# Nanobody design against a Pelagibacterium phage tail assembly chaperone

The target is a phage tail assembly chaperone from Pelagibacterium sp., possibly a single domain of it.

Target sequence: MTWTPDPSIIITAEQKAGAQQEHAWATLRAERDRLFEETRWLVERHTEELLLGRATTLSASEYADLLAYRQDLRDLPENTIDAAEVVWPEKPEV

Starting nanobody, numbered sequentially along the chain: QVQLVETGGGLVQPGGSLRLSCTASGFTVEHYAMTWYRQAPGKQRELVAVIWSFYSNPNYTDSVRGRFTISRDNTKNMVYLQMNSLKPEDTAVYYCNVSGGDSWGQGTQVTVSS

A model of the two together, with the target as the first chain:
């Protein structure tokens, strides 16, 4: 009686690299979502200030920078070549 | 209507340099992430370089890192790709785009051949 390993339980280097890549993409999306949510209150404040007719805390230029940053976060997965070496958009000073 | 016009391609020898230009119309490039792609014959269009809307570190595909530099001039509504130390594998049609955009220009042919 001879025994050979079941090939279905052997993890290849290719399968391990694929799992690491999927983890890196999941990590990227989770951090992107966190940064996106972290800045939501700034949008809400600006919108409320405008609706109330108050002077806004952010200038129009600062608010445009914030919105551009938030859009870069939305587009980050499609603009990332290697999820292991992410280049993050820089958050503007607001 | 969004339009993108790529220029500056040509025939160069290995080790040479070219500077590609992208003129955008129908939107202002300020506050938009801008990209360069390339498409070699028989291949899918691939992402080469990204410059974020807020001037931060650009991103590059590994094969061009250290050789190519993406930049923008918001006052001229233009994006550039400086290509140094060109190799035969850089031969392709190069396209610029705005992130998320589905309007493509004609592209500019870069041919690196001895």
């Amino acid at each position: 009686m001879t025994w050979t390993p079941d090939p279905s339980i052997i993890i290849t280097a290719e399968q391990k690299a694929g799992a690491q890549q999927e983890h890196a993409w999941a990590t990227l999306r989770a951090e992107r979502d966190r940064l996106f949510e972290e800045t939501r209150w700034l949008v809400e404040r600006h919108t409320e200030e405008l609706l109330l007719g108050r002077a806004t805390t952010l200038s129009a230029s600062e608010y445009a920078d914030l919105l551009a940053y938030r859009q870069d976060l939305r587009d980050l997965p499609e603009n990332t070549i290697d999820a292991a070496e992410v280049v993050w958009p820089e958050k503007p000073e607001v | 209507q969004v339009q993108l016009v790529e220029t500056g391609g040509g025939l160069v020898q290995p080790g040479g340099s070219l500077r590609l230009s992208c003129t955008a119309s129908g939107f202002t490039v300020e506050h938009y992430a801008m990209t360069w792609y390339r498409q070699a014959p028989g291949k899918q269009r691939e992402l080469v370089a990204v410059i974020w809307s807020f001037y931060s570190n650009p991103n590059y595909t590994d094969s061009v890192r250290g050789r190519f530099t993406i930049s923008r001039d918001n006052t001229k509504n233009m994006v550039y790709l400086q290509m140094n130390s060109l190799k035969p594998e850089d031969t392709a049609v190069y396209y610029c785009n705005v992130s998320g955009g589905d309007s493509w220009g004609q592209g500019t042919q870069v041919t690196v051949s001895s």

All structures and binding changes described here are computed predictions rather than experimental observations.

## Round 1: tyrosine 55 to glycine, glycine 100 to arginine

With Gly55 in CDR2 and Arg100 in CDR3, the nanobody is expected to be a stronger binder, and it becomes the current lead. Gly100 offered only a backbone hydrogen bond to target Glu78, whereas arginine packs against Asp75 and Glu78 and forms salt bridges with both. Position 55 just grazes target Glu90 before and after. A positive charge suits this acidic helical patch, though either change could contribute.

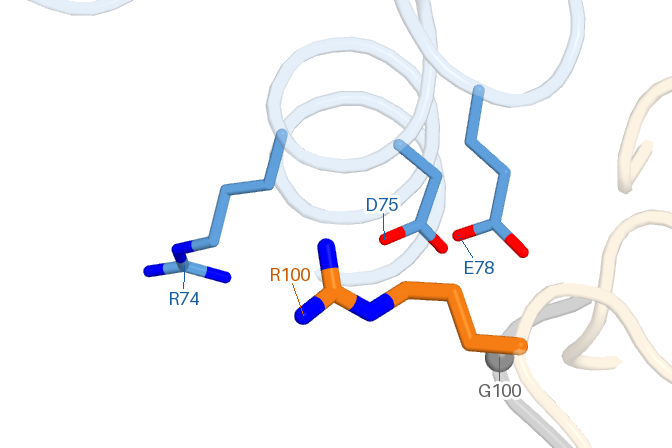
Glycine 100 to arginine near target Arg74, Asp75 and Glu78, with old side chains gray, new ones orange and target residues blue. Here and below, any dashes link polar atoms that lie close in one sampled model; the text follows the consensus of the predictions, so the two can differ.

## Round 2: glycine 55 to valine, asparagine 57 to leucine

Placing Val55 and Leu57 in CDR2 is predicted to be deleterious, so the lead stays. Asn57 rested against target Val87, which leucine hardly reaches, and valine adds nothing at Glu90. Lost packing or a stiffer loop could be responsible.

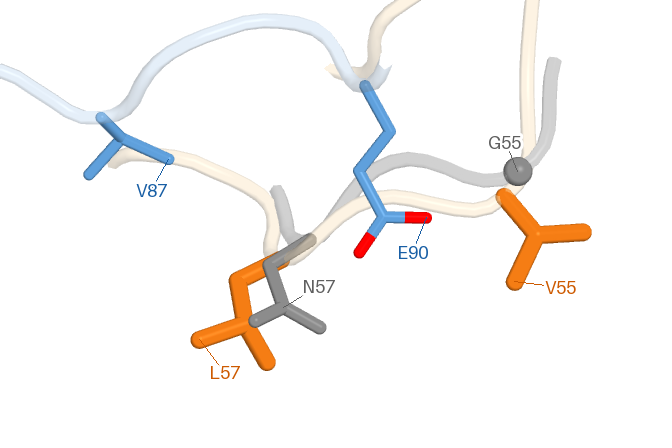
Glycine 55 to valine and asparagine 57 to leucine, with target Val87 and Glu90.

## Round 3: serine 53 to arginine, phenylalanine 54 to tyrosine

The variant with Arg53 and Tyr54 in CDR2 is expected to be a much weaker binder and is dropped. Ser53 hydrogen-bonds to target Asp72 through both backbone and side chain; arginine keeps only the backbone bond. Tyr54 adds contacts with Ala68 and Asp72, but the pose shifts. Despite some gains elsewhere, the binder's Val50, Trp52 and Thr61 lose interactions with target Asn79, Val87 and Ile81, respectively. The larger side chains may not fit the original seating.

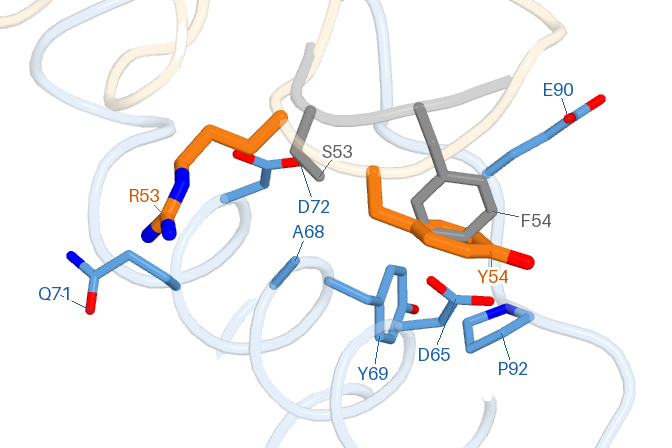
Serine 53 to arginine and phenylalanine 54 to tyrosine, near target Asp65, Ala68, Gln71 and Asp72.

## Round 4: tyrosine 32 to valine

Valine at CDR1 position 32 is predicted to be neutral and is not adopted. Neither side chain makes lasting contact with the target, so the ring seems dispensable.

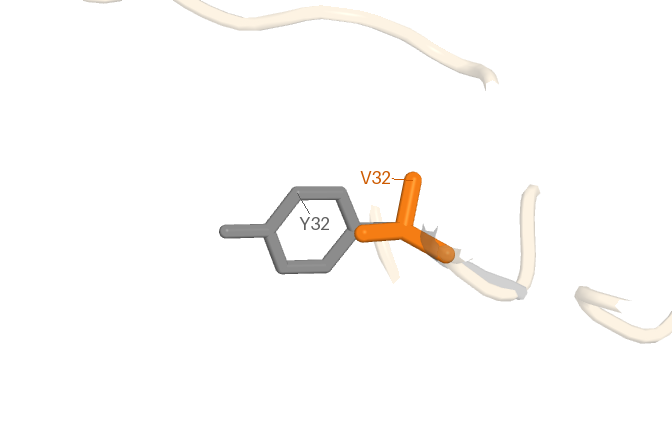
Tyrosine 32 to valine, with no target residue near enough to draw.

## Round 5: serine 53 to aspartate, arginine 100 to glutamate

Introducing Asp53 and Glu100 is predicted to be strongly deleterious, and the lead is unchanged. No reliable binding pose emerges. In the lead, Ser53 bonds to target Asp72 and Arg100 pairs with Asp75 and Glu78. Both changes would set a negative charge against acidic residues, making repulsion a likely explanation.

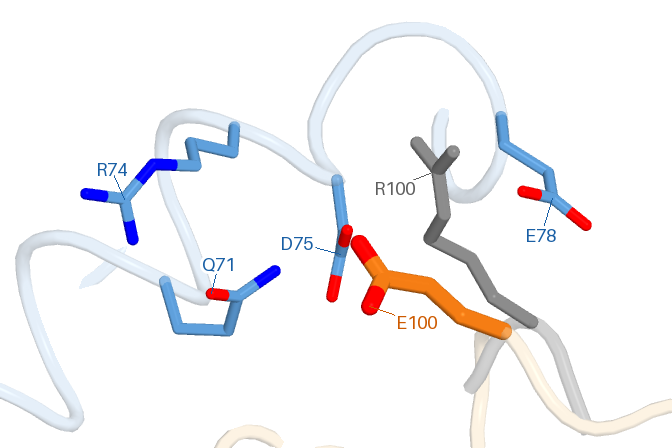
Arginine 100 to glutamate, overlaid on the earlier pose beside target Arg74, Asp75 and Glu78.

## Round 6: phenylalanine 54 to serine, glycine 55 to alanine

Ser54 and Ala55 together are expected to give a far weaker binder, and neither is kept. Serine trades the ring's packing on target Asp65 and Pro92 for contact with Ala68 and hydrogen bonds to Asp72, while Ala55 leaves Glu90. The binder's Trp52 loses its contacts with Val87 and Pro89, and Arg100 stops packing on Asp75, though it gains a bond to Arg74's backbone. The new bonds apparently do not offset the disturbance.

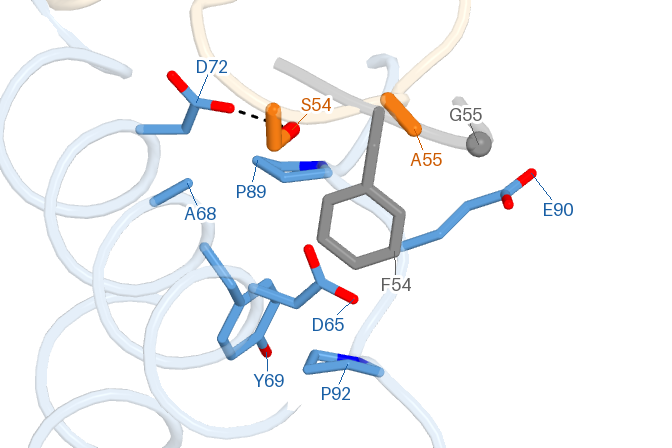
Phenylalanine 54 to serine and glycine 55 to alanine, near target Asp65, Asp72, Glu90 and Pro92.

## Round 7: serine 53 to arginine, serine 56 to phenylalanine

Combining Arg53 with Phe56 is predicted to be highly deleterious, leaving the lead in place. Arginine replaces serine's side-chain hydrogen bond with salt bridges to target Asp72 and Asp75. Phe56, like serine, only brushes Glu90, and the binder's Trp52 loses its bond to the Val87 backbone. The contacts explain so large a drop poorly, although crowding in CDR2 is plausible.

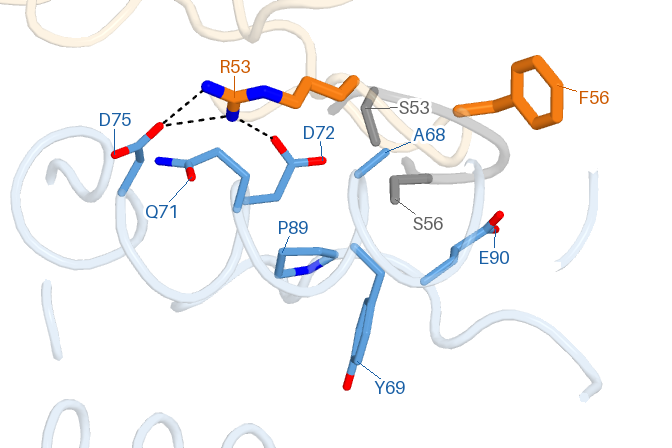
Serine 53 to arginine and serine 56 to phenylalanine, with target Asp72, Asp75 and Glu90.

## Round 8: serine 53 to threonine, glycine 55 to methionine

A much weaker binder is expected from Thr53 with Met55, so both are discarded. Threonine preserves both hydrogen bonds to target Asp72 and adds packing on Ala68, while methionine still only skims Glu90. The binder's Phe54 gains contacts, and Arg100 loses its packing on Asp75. These modest differences do not account for the result.

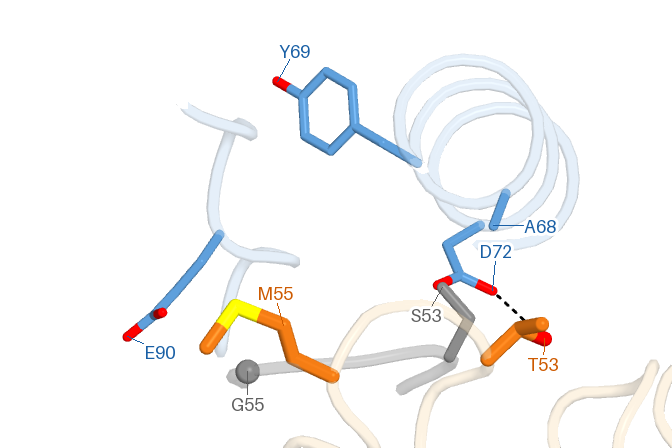
Serine 53 to threonine and glycine 55 to methionine, near target Ala68, Asp72 and Glu90.

## Round 9: phenylalanine 54 to tryptophan, arginine 100 to glutamine

The pairing of Trp54 and Gln100 is predicted to be neutral, and the lead holds. Tryptophan retains packing on target Asp65 and Pro92 and also reaches Glu90. Glutamine lies against Asp75 and Glu78 without the salt bridges. Either a gain cancels a loss, or the positive charge at 100 is not essential.

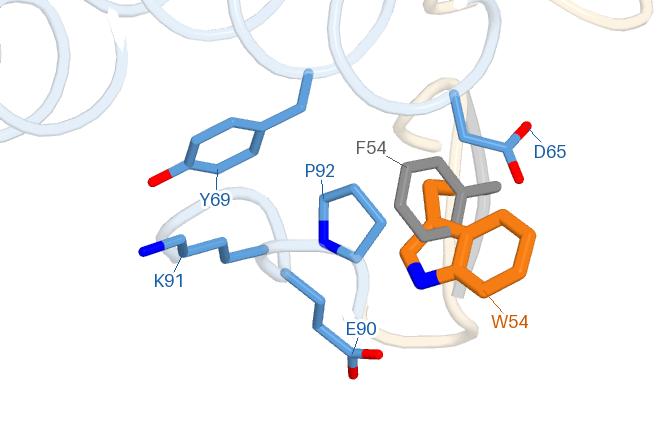
Phenylalanine 54 to tryptophan, beside target Asp65, Glu90 and Pro92.

## Round 10: asparagine 59 to methionine

With Met59 in CDR2, the design is expected to be a weaker binder and is set aside. Asparagine packed on target Val87; methionine also reaches Asn79 and Thr80. Broader contact does not help here, perhaps because a long nonpolar side chain suits these polar neighbors poorly.

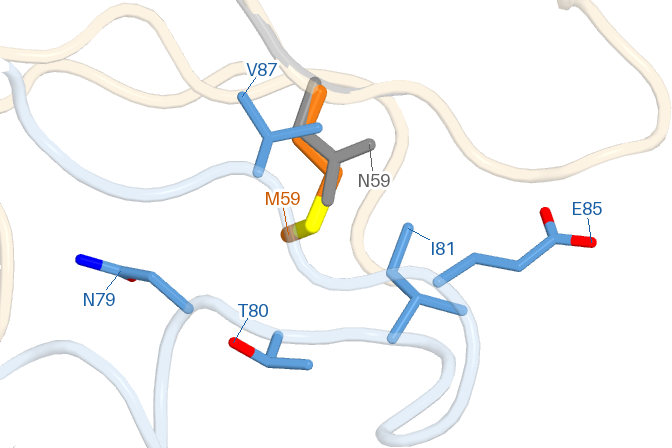
Asparagine 59 to methionine, with target Asn79, Thr80 and Val87.

## Round 11: serine 56 to glycine

Glycine at CDR2 position 56 is predicted to be beneficial, and this variant becomes the current lead. Serine made only slight contact with target Glu90. Now the Gly56 backbone hydrogen-bonds to that residue, and neighboring Gly55 forms a backbone-to-backbone bond with it. The binder's His31 also gains packing on Ala64. Removing the side chain probably lets CDR2 settle closer to the target loop.

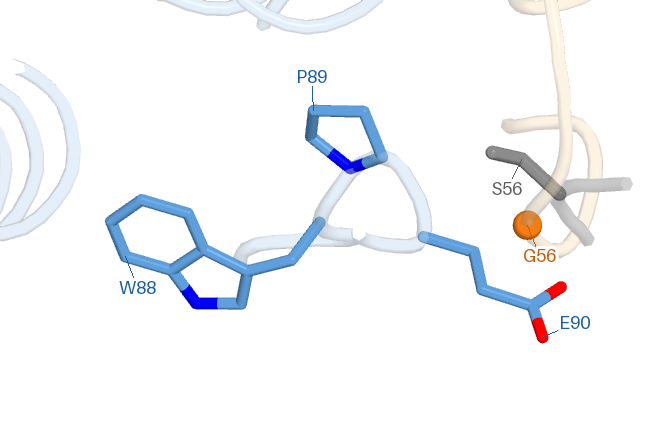
Serine 56 to glycine, alongside target Trp88, Pro89 and Glu90.

## Round 12: glutamate 30 to arginine

Arg30 in CDR1 is predicted to be neutral and is not carried forward. Glutamate had no persistent target contact, and arginine barely reaches Asp65, while the binder's His31 loses its packing on Ala64 and Ala68. Any charge benefit may be too remote or offset by that loss.

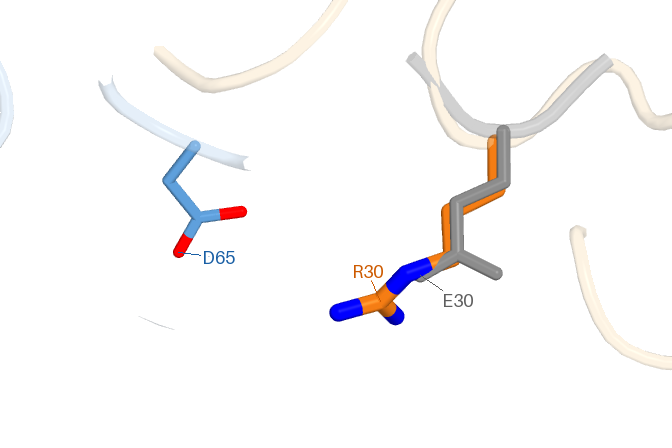
Glutamate 30 to arginine, near target Asp65.

## Round 13: tryptophan 52 to lysine, asparagine 57 to tyrosine

Lys52 and Tyr57 in CDR2 are expected to make a far weaker binder, so the lead remains. The variant has no dependable pose. Trp52 spanned target Asp72, Leu76, Asn79, Trp88 and Pro89, whereas Asn57 by now only grazed Val87. Replacing the broad ring with a flexible, charged chain is the likelier cause, though it is not isolated.

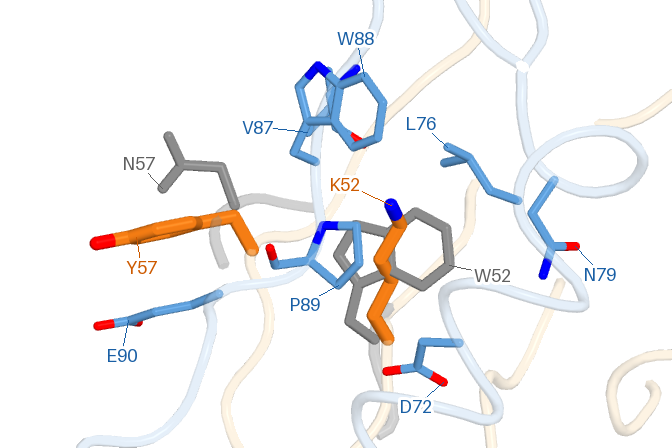
Tryptophan 52 to lysine and asparagine 57 to tyrosine, overlaid on the earlier pose near target Leu76, Val87, Trp88 and Pro89.

## Round 14: serine 53 to leucine, glycine 56 to isoleucine

Substituting Leu53 and Ile56 is predicted to be severely deleterious, and both are rejected. Again, no pose can be trusted. Leucine lacks the hydroxyl with which Ser53 bonds to the target helix around Ala68 and Asp72. Isoleucine adds bulk where the Gly56 backbone met Glu90. Either could unseat CDR2.

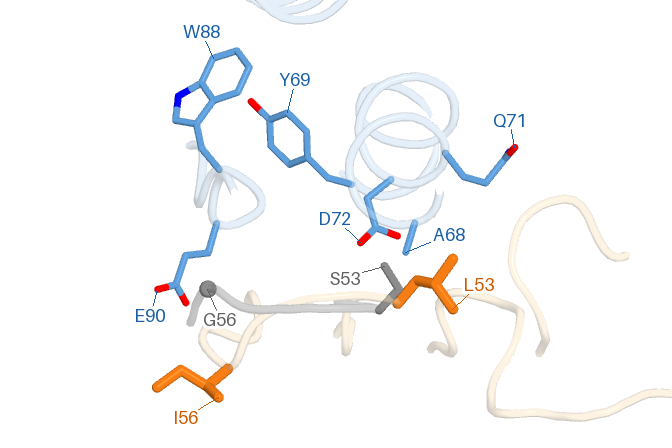
Serine 53 to leucine and glycine 56 to isoleucine, near target Ala68, Asp72 and Glu90.

## Round 15: tyrosine 32 to valine, phenylalanine 54 to glycine

Carrying Val32 and Gly54, the nanobody is expected to be a stronger binder and takes over as the current lead. Both residues only lightly touch target Asp72. Phe54's packing on Asp65 and Pro92 disappears, as does Ser53's bond to the Ala68 backbone, so contacts do not explain the gain. Val32 alone was predicted to be neutral on an earlier lead, which points tentatively to Gly54. Since serine here fared badly alongside Ala55, glycine's backbone freedom may matter more than small size.

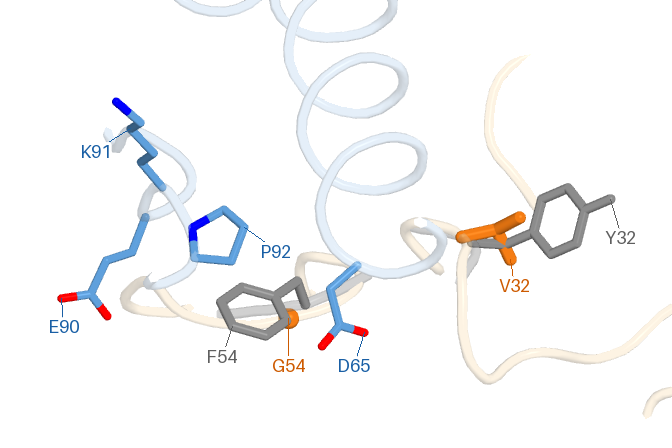
Tyrosine 32 to valine and phenylalanine 54 to glycine, with target Asp65, Glu90 and Pro92.

## Round 16: tryptophan 52 to tyrosine, glycine 56 to methionine

Tyr52 with Met56 is predicted to be strongly deleterious, and the lead stands. Tyrosine keeps packing on target Asp72, Leu76 and Pro89 and adds packing and a hydrogen bond at Val87, but loses Asn79 and Trp88. Met56 only grazes Glu90, and the binder's Gly55 loses its backbone bond there. The smaller ring and the added bulk at 56 may both contribute.

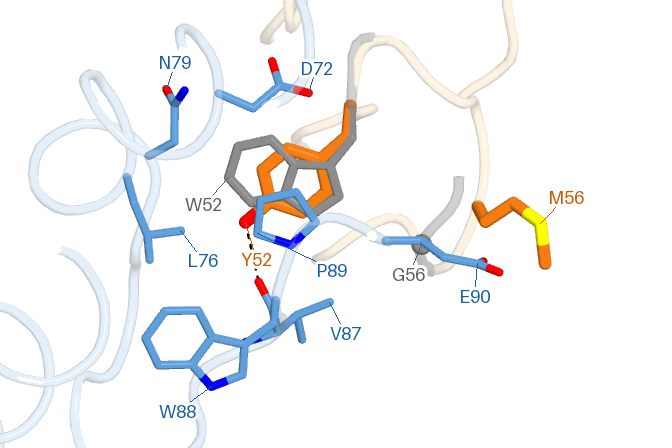
Tryptophan 52 to tyrosine and glycine 56 to methionine, near target Leu76, Asn79, Trp88 and Glu90.

## The final design

The best design is the round 15 lead, with Val32, Gly54, Gly55, Gly56 and Arg100. It is expected to be a much stronger binder than the starting nanobody, and its interface is modelled with confidence.

Final sequence: QVQLVETGGGLVQPGGSLRLSCTASGFTVEHVAMTWYRQAPGKQRELVAVIWSGGGNPNYTDSVRGRFTISRDNTKNMVYLQMNSLKPEDTAVYYCNVSRGDSWGQGTQVTVSS

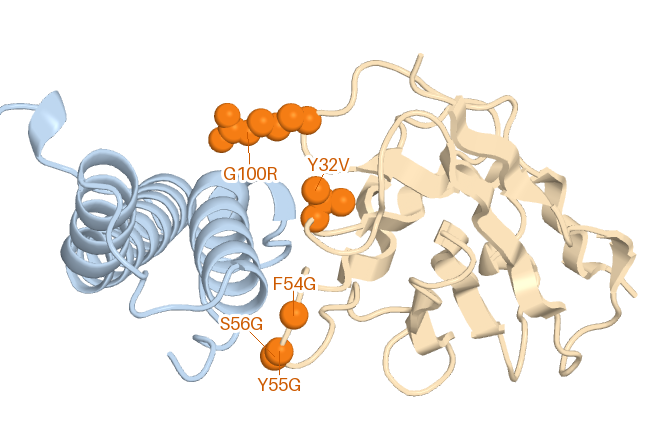
The final complex, with the target pale blue, the binder pale orange and side chains that differ from the start as orange spheres.

## What this target wants from a binder

The predictions favor a broad tryptophan at binder position 52, bridging the target's helical Asp72, Leu76 and Asn79 and its loop residues Trp88 and Pro89. Beside it, they favor a small serine at 53, bonded twice to Asp72. Every replacement at either position fared badly, though always alongside another change.

Glycines are favored at binder positions 54 to 56, where the backbone meets target Glu90; the evidence is cleanest at 56. Arginine at 100 complements target Asp75 and Glu78, although glutamine may be tolerated. Supporting contacts come from the binder's His31 on Ala64 and Ala68, Leu47 and Val50 on Asn79, Leu47 and Thr61 on Ile81, Asn59 on Val87, and Ser99 on Asp75.

The predictions argue against acidic side chains facing the acidic helix, larger residues at binder positions 53, 55 and 56, and methionine at 59. Extra contacts alone do not ensure stronger predicted binding, and a compact, flexible CDR2 appears to suit this surface best.